# Stepwise changes to a nanobody against a *Caulobacter flavus* DUF6894 protein

The target is a DUF6894 domain-containing protein from *Caulobacter flavus*.

Target sequence: MCSRLSQELRVALYFFHTETADSLADEDGVELPSCIAACEMAIKVAGELMRDGASTFWATRPWKVTVTDGKGLILLEIEICGYAAPAFPH

Starting nanobody (VHH), numbered sequentially along the chain: QVQLVESGGGLVQPGGSLRLSCVASGFSIEVYRMNWFRQAPGKEREFVAGVSAGGGSTYYADSVKGRFTVSRDDAKNTVYLQMNSLKPEDTGVYYCKRKFLSRSKDLWGQGTQVTVSS

Co-folded model of the target and the binder:
């Protein structure tokens, strides 16, 4: 996906919106050199959400990271989910 | 655990320069916007400078624009504030702070004292 959107052109502004227990729009954006860099940053953002919010994940899943351009066009989404197996104690 | 530690403060004469460092441990600064704040005695903590995640944008309070330069080195997990042409009104404790997108979970350093006086 990211390689098809990758450009050799100029730096662009990407916005990283997150949905966990709440929905938070990224008002600031992150200046990155390419779509590939934005894909990698989206993964890093998802990782930090999981590190920071581990205690609330199971009650608030699924989580989502949505990357948009400056016009609000959705470029990619990451959905983070998990499932307890039937053997999991209650 | 996670922490931010500022260093590089000190006593300097008006017109002098200092370079502050903020070293993060327990997390990577890469996904965070990193900000510097300062607090003068008897005053509220005020924004000084910030640098976006990825390093593409920098922000400055009007009172320091043209004199201070904020930068980041994500490989060293460190943020810098180069302070030139220092004035007595720049005196205060300088704090480093991280911001993860629009989330409210703040982490502040303990601060480093900067004193500008003759």
């Amino acid at each position: 996906m990211c390689s098809r959107l990758s450009q050799e052109l100029r730096v662009a502004l990407y916005f990283f919106h997150t949905e966990t227990a709440d929905s938070l729009a990224d008002e600031d954006g992150v200046e990155l050199p390419s779509c590939i860099a934005a894909c990698e940053m989206a993964i890093k953002v998802a990782g930090e959400l999981m590190r920071d919010g581990a205690s609330t994940f199971w009650a608030t899943r699924p989580w989502k990271v949505t990357v948009t351009d400056g016009k609000g066009l959705i470029l990619l989404e990451i959905e983070i989910c998990g499932y307890a197996a039937p053997a999991f104690p209650h | 655990q996670v922490q931010l530690v500022e260093s590089g403060g000190g006593l300097v004469q008006p017109g002098g320069s200092l370079r502050l460092s903020c070293v993060a441990s327990g997390f990577s600064i890469e996904v965070y916007r990193m900000n510097w704040f300062r607090q003068a005695p008897g005053k509220e903590r005020e924004f000084v400078a910030g640098v976006s995640a990825g390093g593409g944008s920098t922000y400055y309070a009007d009172s320091v624009k043209g004199r201070f330069t904020v930068s980041r080195d994500d490989a060293k997990n460190t943020v810098y504030l180069q302070m030139n042409s220092l004035k007595p009104e720049d005196t205060g404790v300088y704090y480093c702070k991280r911001k993860f997108l629009s989330r409210s979970k703040d982490l502040w350093g303990q601060g480093t004292q900067v004193t500008v006086s003759s």

All structures and effects on binding are computed rather than measured, and may be mistaken.

## Step 1: R33M, S57R, L101Y

In the starting nanobody, the first reference, R33 has no steady partner, S57 grazes target E31, and L101 rests against target F16. Together, R33M, S57R and L101Y rank worse. The variant cannot be placed reliably on the target, so contacts offer no explanation.

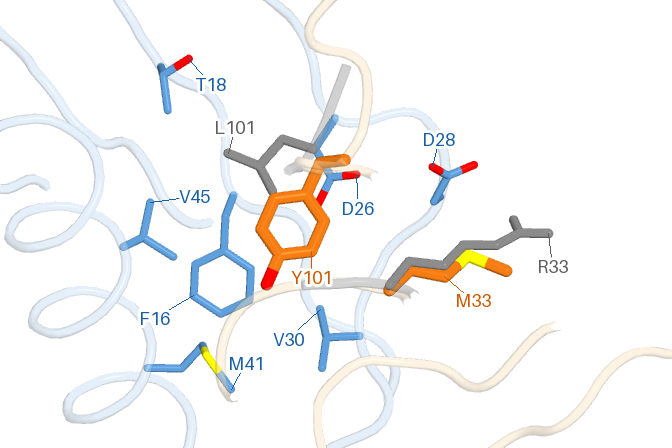
L101Y and R33M near target F16, D28 and V45, with old side chains gray, new ones orange and target residues blue. Only one of the repeated predictions is pictured each time, with dashes for its possible hydrogen bonds; the text counts only contacts that most of the models share.

## Step 2: V31I, F100R

V31I enlarges a CDR1 residue lying against target helix residues M41, K44, V45 and E48. F100R replaces a CDR3 ring that contacts target V45, E48 and L49. The pair ranks better and becomes the reference.

I31 keeps the helix contacts, while R100 moves to target loop residue L24 and the binder shifts. Binder R33 now meets target D28, and binder R98 and K99 form salt bridges with target D52 and D26. Binder R103 loses its bonds to target T18 and D22. Better pairing with the acidic surface probably outweighs that cost, though neither change is tested alone.

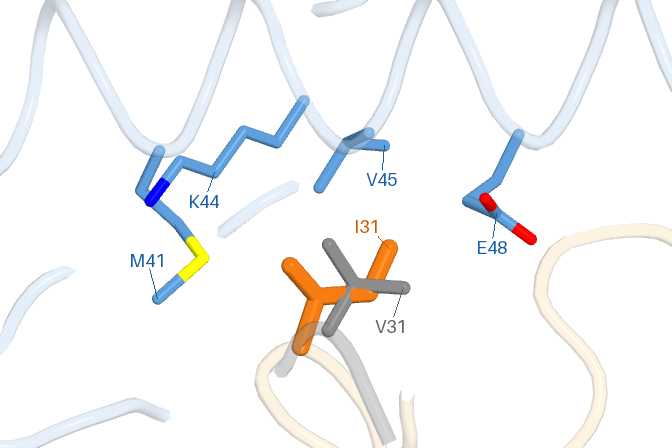
V31I beside target M41, K44, V45 and E48.

## Step 3: E30Y, S52Q, R100F

E30Y replaces the salt-bridge partner of target K44, S52Q lengthens a residue without a steady contact, and R100F removes the arginine on target L24. The result is a predicted loss.

Y30 touches target M41, Q52 hydrogen-bonds to the target G29 backbone, and F100 returns to the helix. The binder shifts and gives up its salt bridges to target D26 and D52, a likely source of the loss.

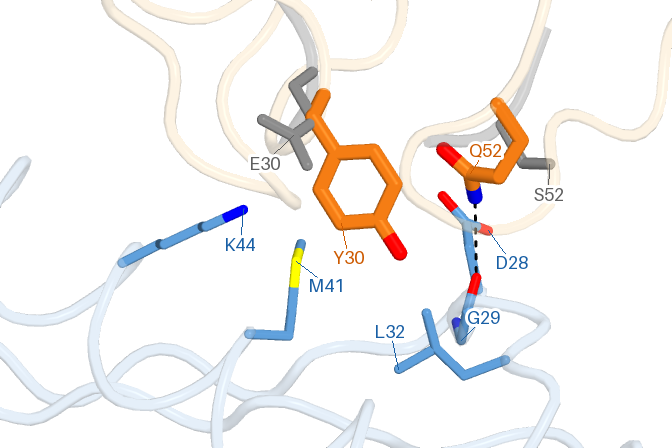
E30Y and S52Q near target G29, M41 and K44.

## Step 4: R33F, Y59F, R103K

Binder R33 pairs with target D28, which Y59 only brushes, while R103 lies along target D22 and L24 and hydrogen-bonds to the S23 backbone. With R33F, Y59F and R103K, the design ranks far worse. No dependable complex emerges, but removing a positive partner for D28 plausibly contributes.

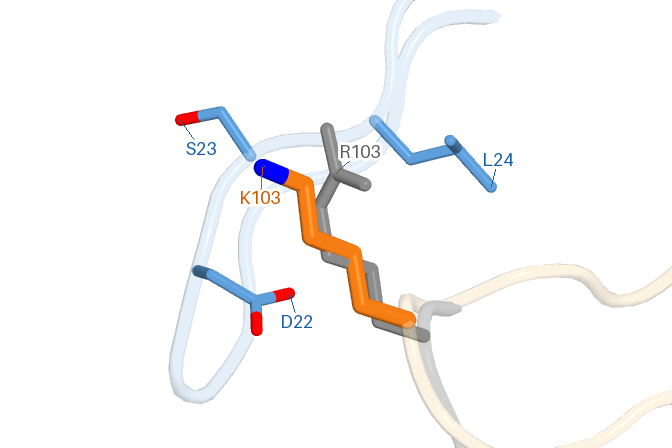
R103K beside target D22, S23 and L24.

## Step 5: R100V, S102F

R100V shortens the residue on target L24, and S102F puts a ring where serine skims target T18, T20 and L24. A large predicted loss follows, and the binding geometry is uncertain. Phenylalanine may crowd this part of CDR3, although its effect cannot be separated from that of R100V.

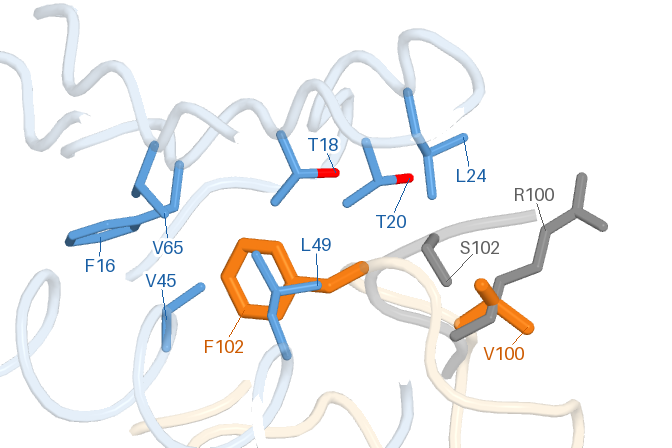
S102F and R100V, overlaid on the reference pose, near target T18, T20, L24 and L49.

## Step 6: G56S, L101W

G56S adds a side chain in CDR2 at the edge of target E31. L101W enlarges a residue that contacts target V45 and L49 and bonds through its backbone to target T18. The variant ranks better, and both changes carry forward.

S56 hydrogen-bonds to target E31. W101 keeps the backbone bond and covers target F16, M41 and V45, while binder E30 loses its packing against target K44 but retains the salt bridge. The new polar bond, the wider hydrophobic contact or both could account for the gain.

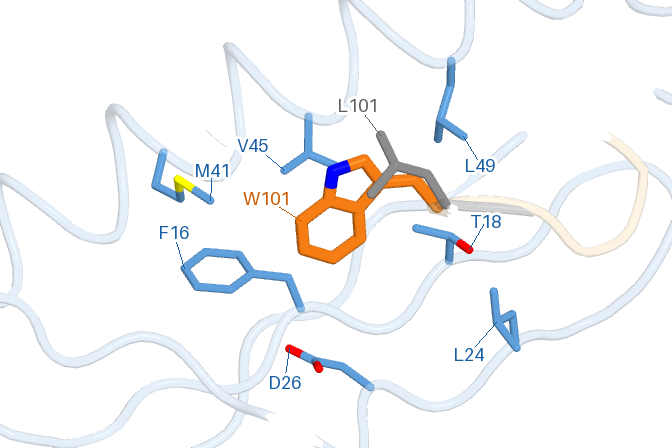
L101W among target F16, T18, M41, V45 and L49.

## Step 7: E30Y, R33D, R103M

E30Y, R33D and R103M alter the binder's partners for target K44, D28 and the D22–L24 loop, respectively. This combination ranks far worse and yields no trustworthy placement. Aspartate at position 33 would be expected to repel target D28, and methionine cannot supply the side-chain hydrogen bonds of arginine.

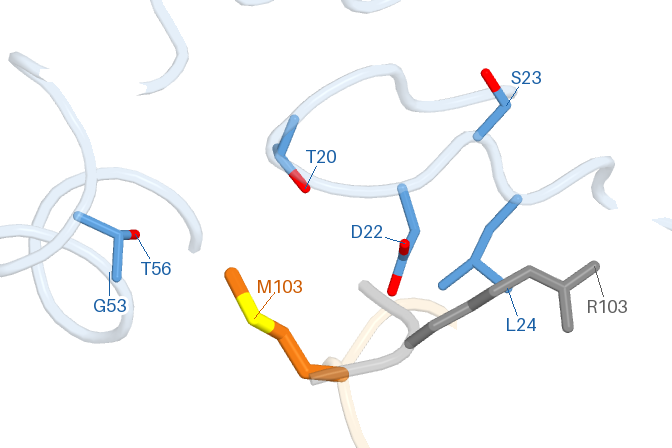
R103M near target D22, S23 and L24.

## Step 8: Y32L, S56A, S102F

Y32L and S56A replace residues hydrogen-bonded to target E48 and E31, while S102F enlarges the serine near target T18, T20, L24 and L49. The predicted loss is large. Without a reliable complex, missing hydrogen bonds and crowding at position 102 remain only candidate causes.

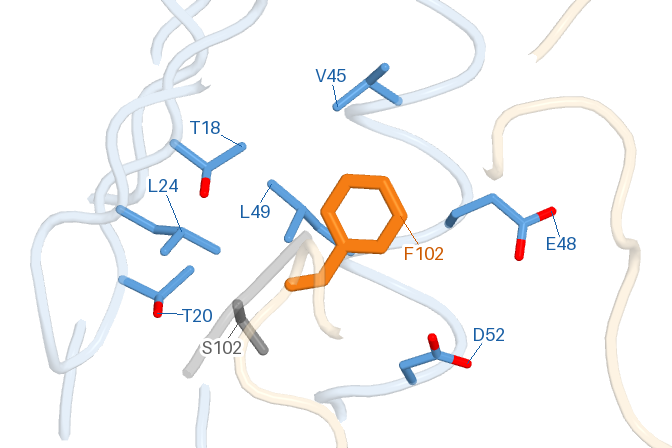
S102F amid target T18, T20, L24 and L49.

## Step 9: I31L, R103K

I31L moves the branch of the side chain on target M41, K44, V45 and E48. R103K keeps the positive charge beside target D22, S23 and L24. The design ranks far worse.

L31 no longer reaches V45, and K103 makes a backbone hydrogen bond with D22 in place of the bond to S23. Binder W101 gains packing against target T18. Since charge and hydrophobicity are conserved, exact shape appears to matter at one or both positions.

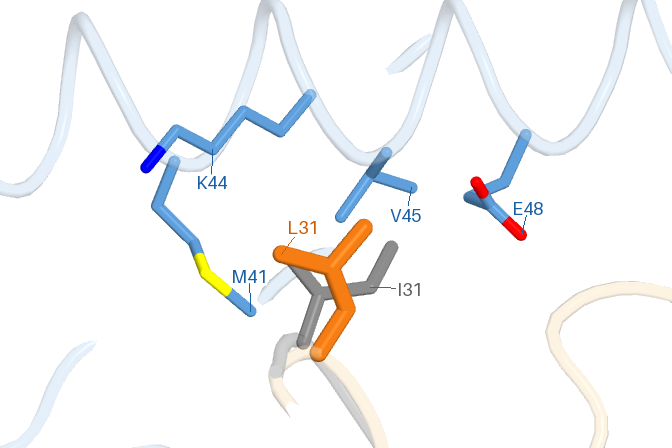
I31L against target M41, K44, V45 and E48.

## Step 10: G26I, A53P, W101L

G26I and A53P alter residues in faint contact with target R51 and V30, respectively, and W101L removes the large ring from target F16, M41 and V45. This brings a predicted gain and a new reference.

P53 settles against V30, while I26 stays peripheral. L101 holds target V45 and the backbone bond to T18, and binder S56 loses its hydrogen bond to target E31. Proline may help by adding contact and stiffening CDR2, but its share is unresolved. Neither the tryptophan nor the E31 bond seems essential.

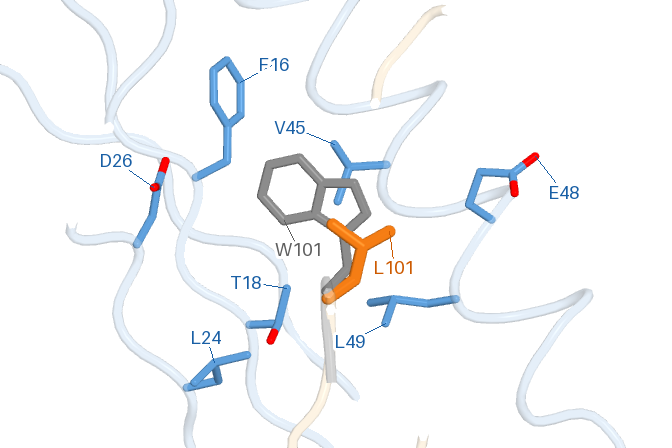
W101L near target F16, T18 and V45.

## Step 11: Y32L, S102E

Y32L removes the tyrosine bonded to target E48, and S102E places an acid where serine lightly touches target T18, T20, L24 and L49. The pair ranks far worse.

E102 hydrogen-bonds to T20 and contacts L49, but L32 has no steady partner. Binder R33, R100 and R103 also lose their packing against target D28, L24 and D22. The new contacts apparently cannot make up for this wider loosening.

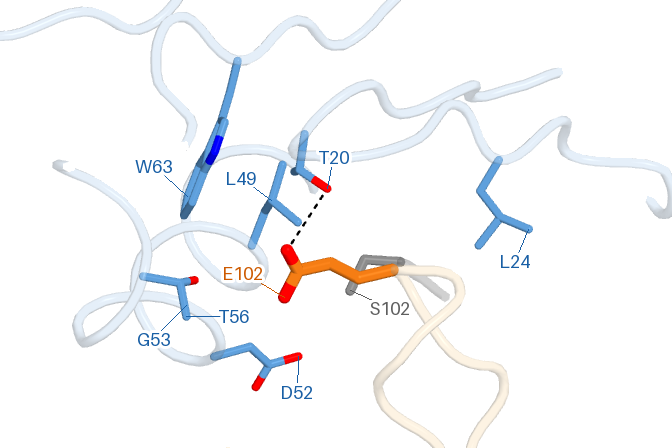
S102E beside target T20, L24, L49 and D52.

## Step 12: R33D, S102W

R33D reverses the charge paired with target D28, and S102W adds bulk near target T18 and L49. The outcome is a large predicted loss, with no well-defined complex. Charge repulsion and steric crowding are both plausible.

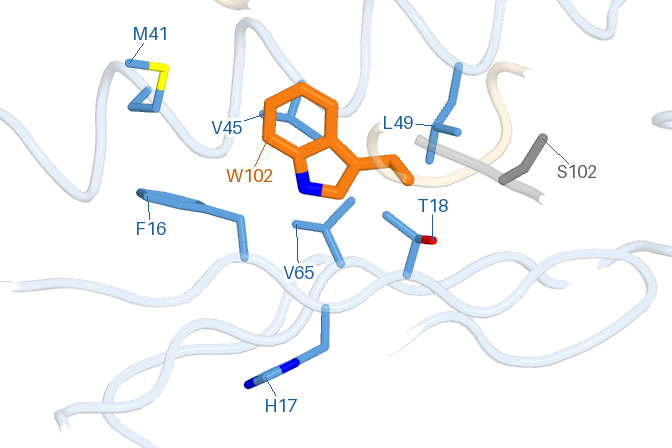
S102W, superimposed on the reference pose, near target F16, T18, V45 and L49.

## Step 13: F27V, L101I

F27V trims a ring that grazes target E48 and R51. L101I reshapes the leucine that touches target V45 and bonds through its backbone to T18. Against the reference, this ranks far worse.

V27 makes no steady contact, and I101 moves to target V30 without the backbone bond. The binder shifts, finding some new contacts but breaking the salt bridge from R33 to target D28. Branching next to the backbone, which leucine and tryptophan both lack, may fit poorly at position 101.

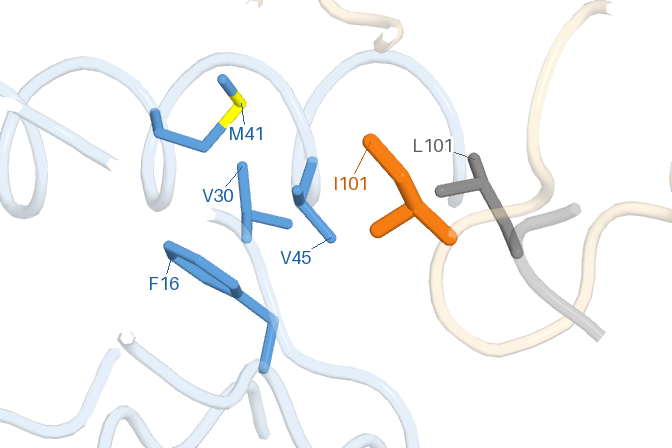
L101I near target F16, V30, M41 and V45, with the earlier binder laid onto the new pose.

## Step 14: Y32F, S56T

Y32F removes the hydroxyl from the residue bonded to target E48, and S56T adds a methyl group near target E31. The ranking is essentially unchanged, so the reference stays.

F32 still lies against E48 without the hydrogen bond, and T56 contacts E31. Binder L101 gains contact with target E48 and L49, while K105 loses its bond to the target D52 backbone. The ring at position 32 may matter more than its hydroxyl, though offsetting effects are possible.

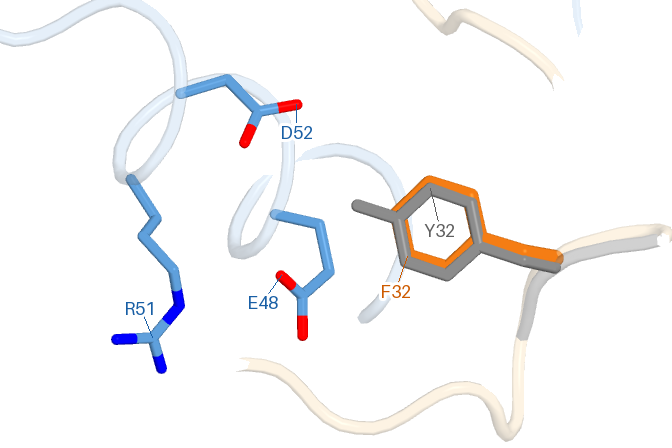
Y32F beside target E48, R51 and D52.

## Step 15: K99Y, R103N

K99Y replaces the lysine bridging target D26 and D28, and R103N shortens the residue along the target D22–L24 loop. A large predicted loss results. The placement is unreliable, but withdrawing positive charge from this acidic stretch is a likely cause.

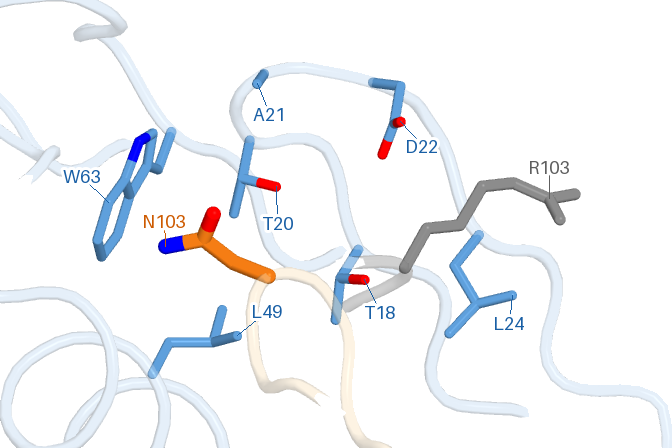
R103N, overlaid on the reference pose, near target T20, D22 and L24.

## Step 16: I31V, S56G, R100F

I31V, S56G and R100F restore starting residues at positions facing the target helix, E31 and L24, respectively. The variant ranks worse.

Positions 31 and 56 keep their partners, but F100 returns to target V45, E48 and L49. The binder shifts, and its R33 and R98 lose their salt bridges to target D28 and D52. Together with steps 2 and 3, this suggests that position 100 steers how the binder sits.

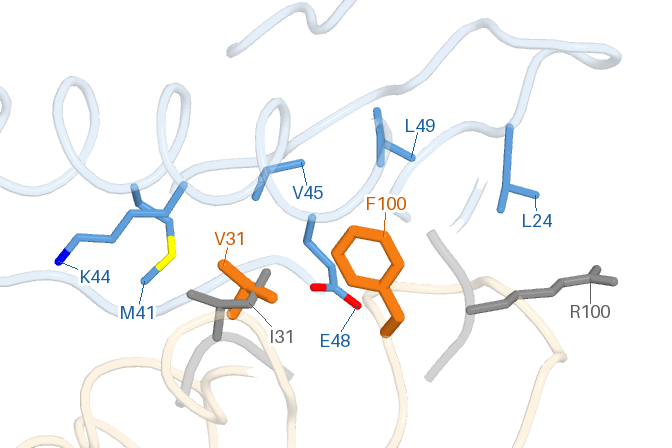
I31V and R100F near target L24, V45, E48 and L49.

## Step 17: E30S, P53W

E30S removes the acid paired with target K44, and P53W enlarges the residue on target V30. The design ranks far worse and has no credible docked arrangement. The missing salt bridge or excess bulk in CDR2 could be responsible.

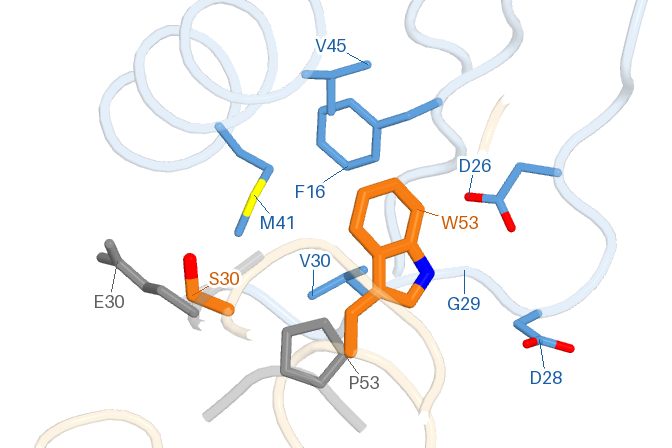
P53W and E30S, with target D28, G29, V30 and M41.

## Step 18: F27Y, I31D

F27Y adds a hydroxyl near target E48 and R51, while I31D puts a charge where isoleucine meets target M41, K44, V45 and E48. The predicted loss is large, and the new contacts are uncertain. Aspartate probably suits neither hydrophobic M41 and V45 nor acidic E48.

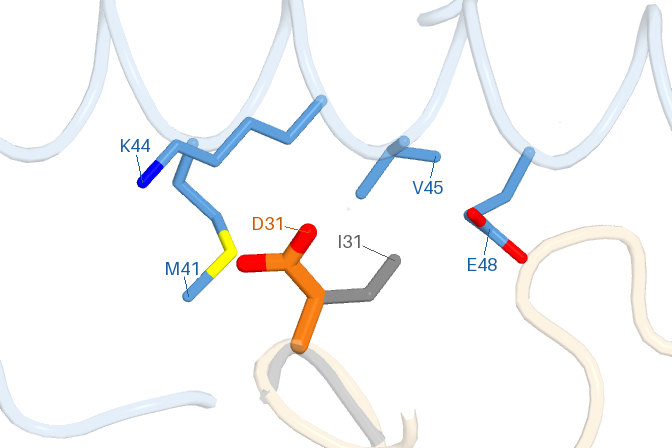
I31D, laid onto the reference pose, beside target M41, K44, V45 and E48.

## Step 19: I31D, Y32N, P53L

I31D, Y32N and P53L replace the binder's contacts with the target helix face, E48 and V30, respectively. Together they rank far worse, without a dependable placement. Small polar residues in CDR1 likely sacrifice packing against the helix, while the role of P53L is unclear.

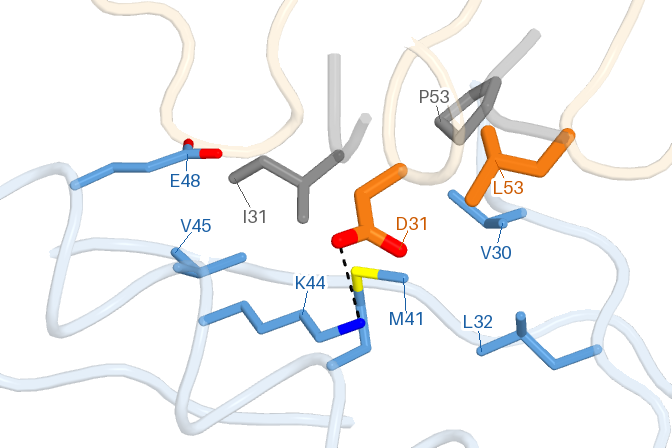
I31D and P53L near target V30, M41, V45 and E48.

## Final design and what the target favors

The reference from step 10 is the best design overall. It carries G26I, V31I, A53P, G56S and F100R, ranks far better than the start, and has a confidently predicted interface.

Final sequence: QVQLVESGGGLVQPGGSLRLSCVASIFSIEIYRMNWFRQAPGKEREFVAGVSPGGSSTYYADSVKGRFTVSRDDAKNTVYLQMNSLKPEDTGVYYCKRKRLSRSKDLWGQGTQVTVSS

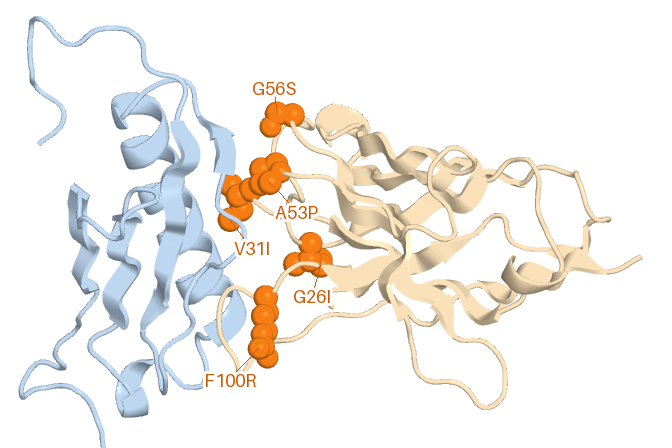
The final complex, with the target pale blue, the binder pale orange and side chains that differ from the start as orange spheres.

Against the target helix, the predictions favor closely fitted nonpolar surfaces: isoleucine at binder position 31, an aromatic ring at 32, and leucine or tryptophan at 101, whose backbone bonds to target T18. Nearby, binder E30 pairs with target K44, and a compact P53 covers target V30.

Toward the acidic surface, they favor basic side chains. Binder R33 and K99 engage target D28, with K99 also reaching D26. Binder R100 and R103 lie along the target D22–L24 loop, and binder R98 and K105 meet target D52.

The predictions disfavor acids at binder positions 31 and 33, loss of the ring at 32, phenylalanine at 100, bulk at 53 or 102, and replacement of R103. Even swapping leucine and isoleucine at 31 or 101 accompanies large predicted losses. Because every step combines changes, these preferences for individual positions remain inferences.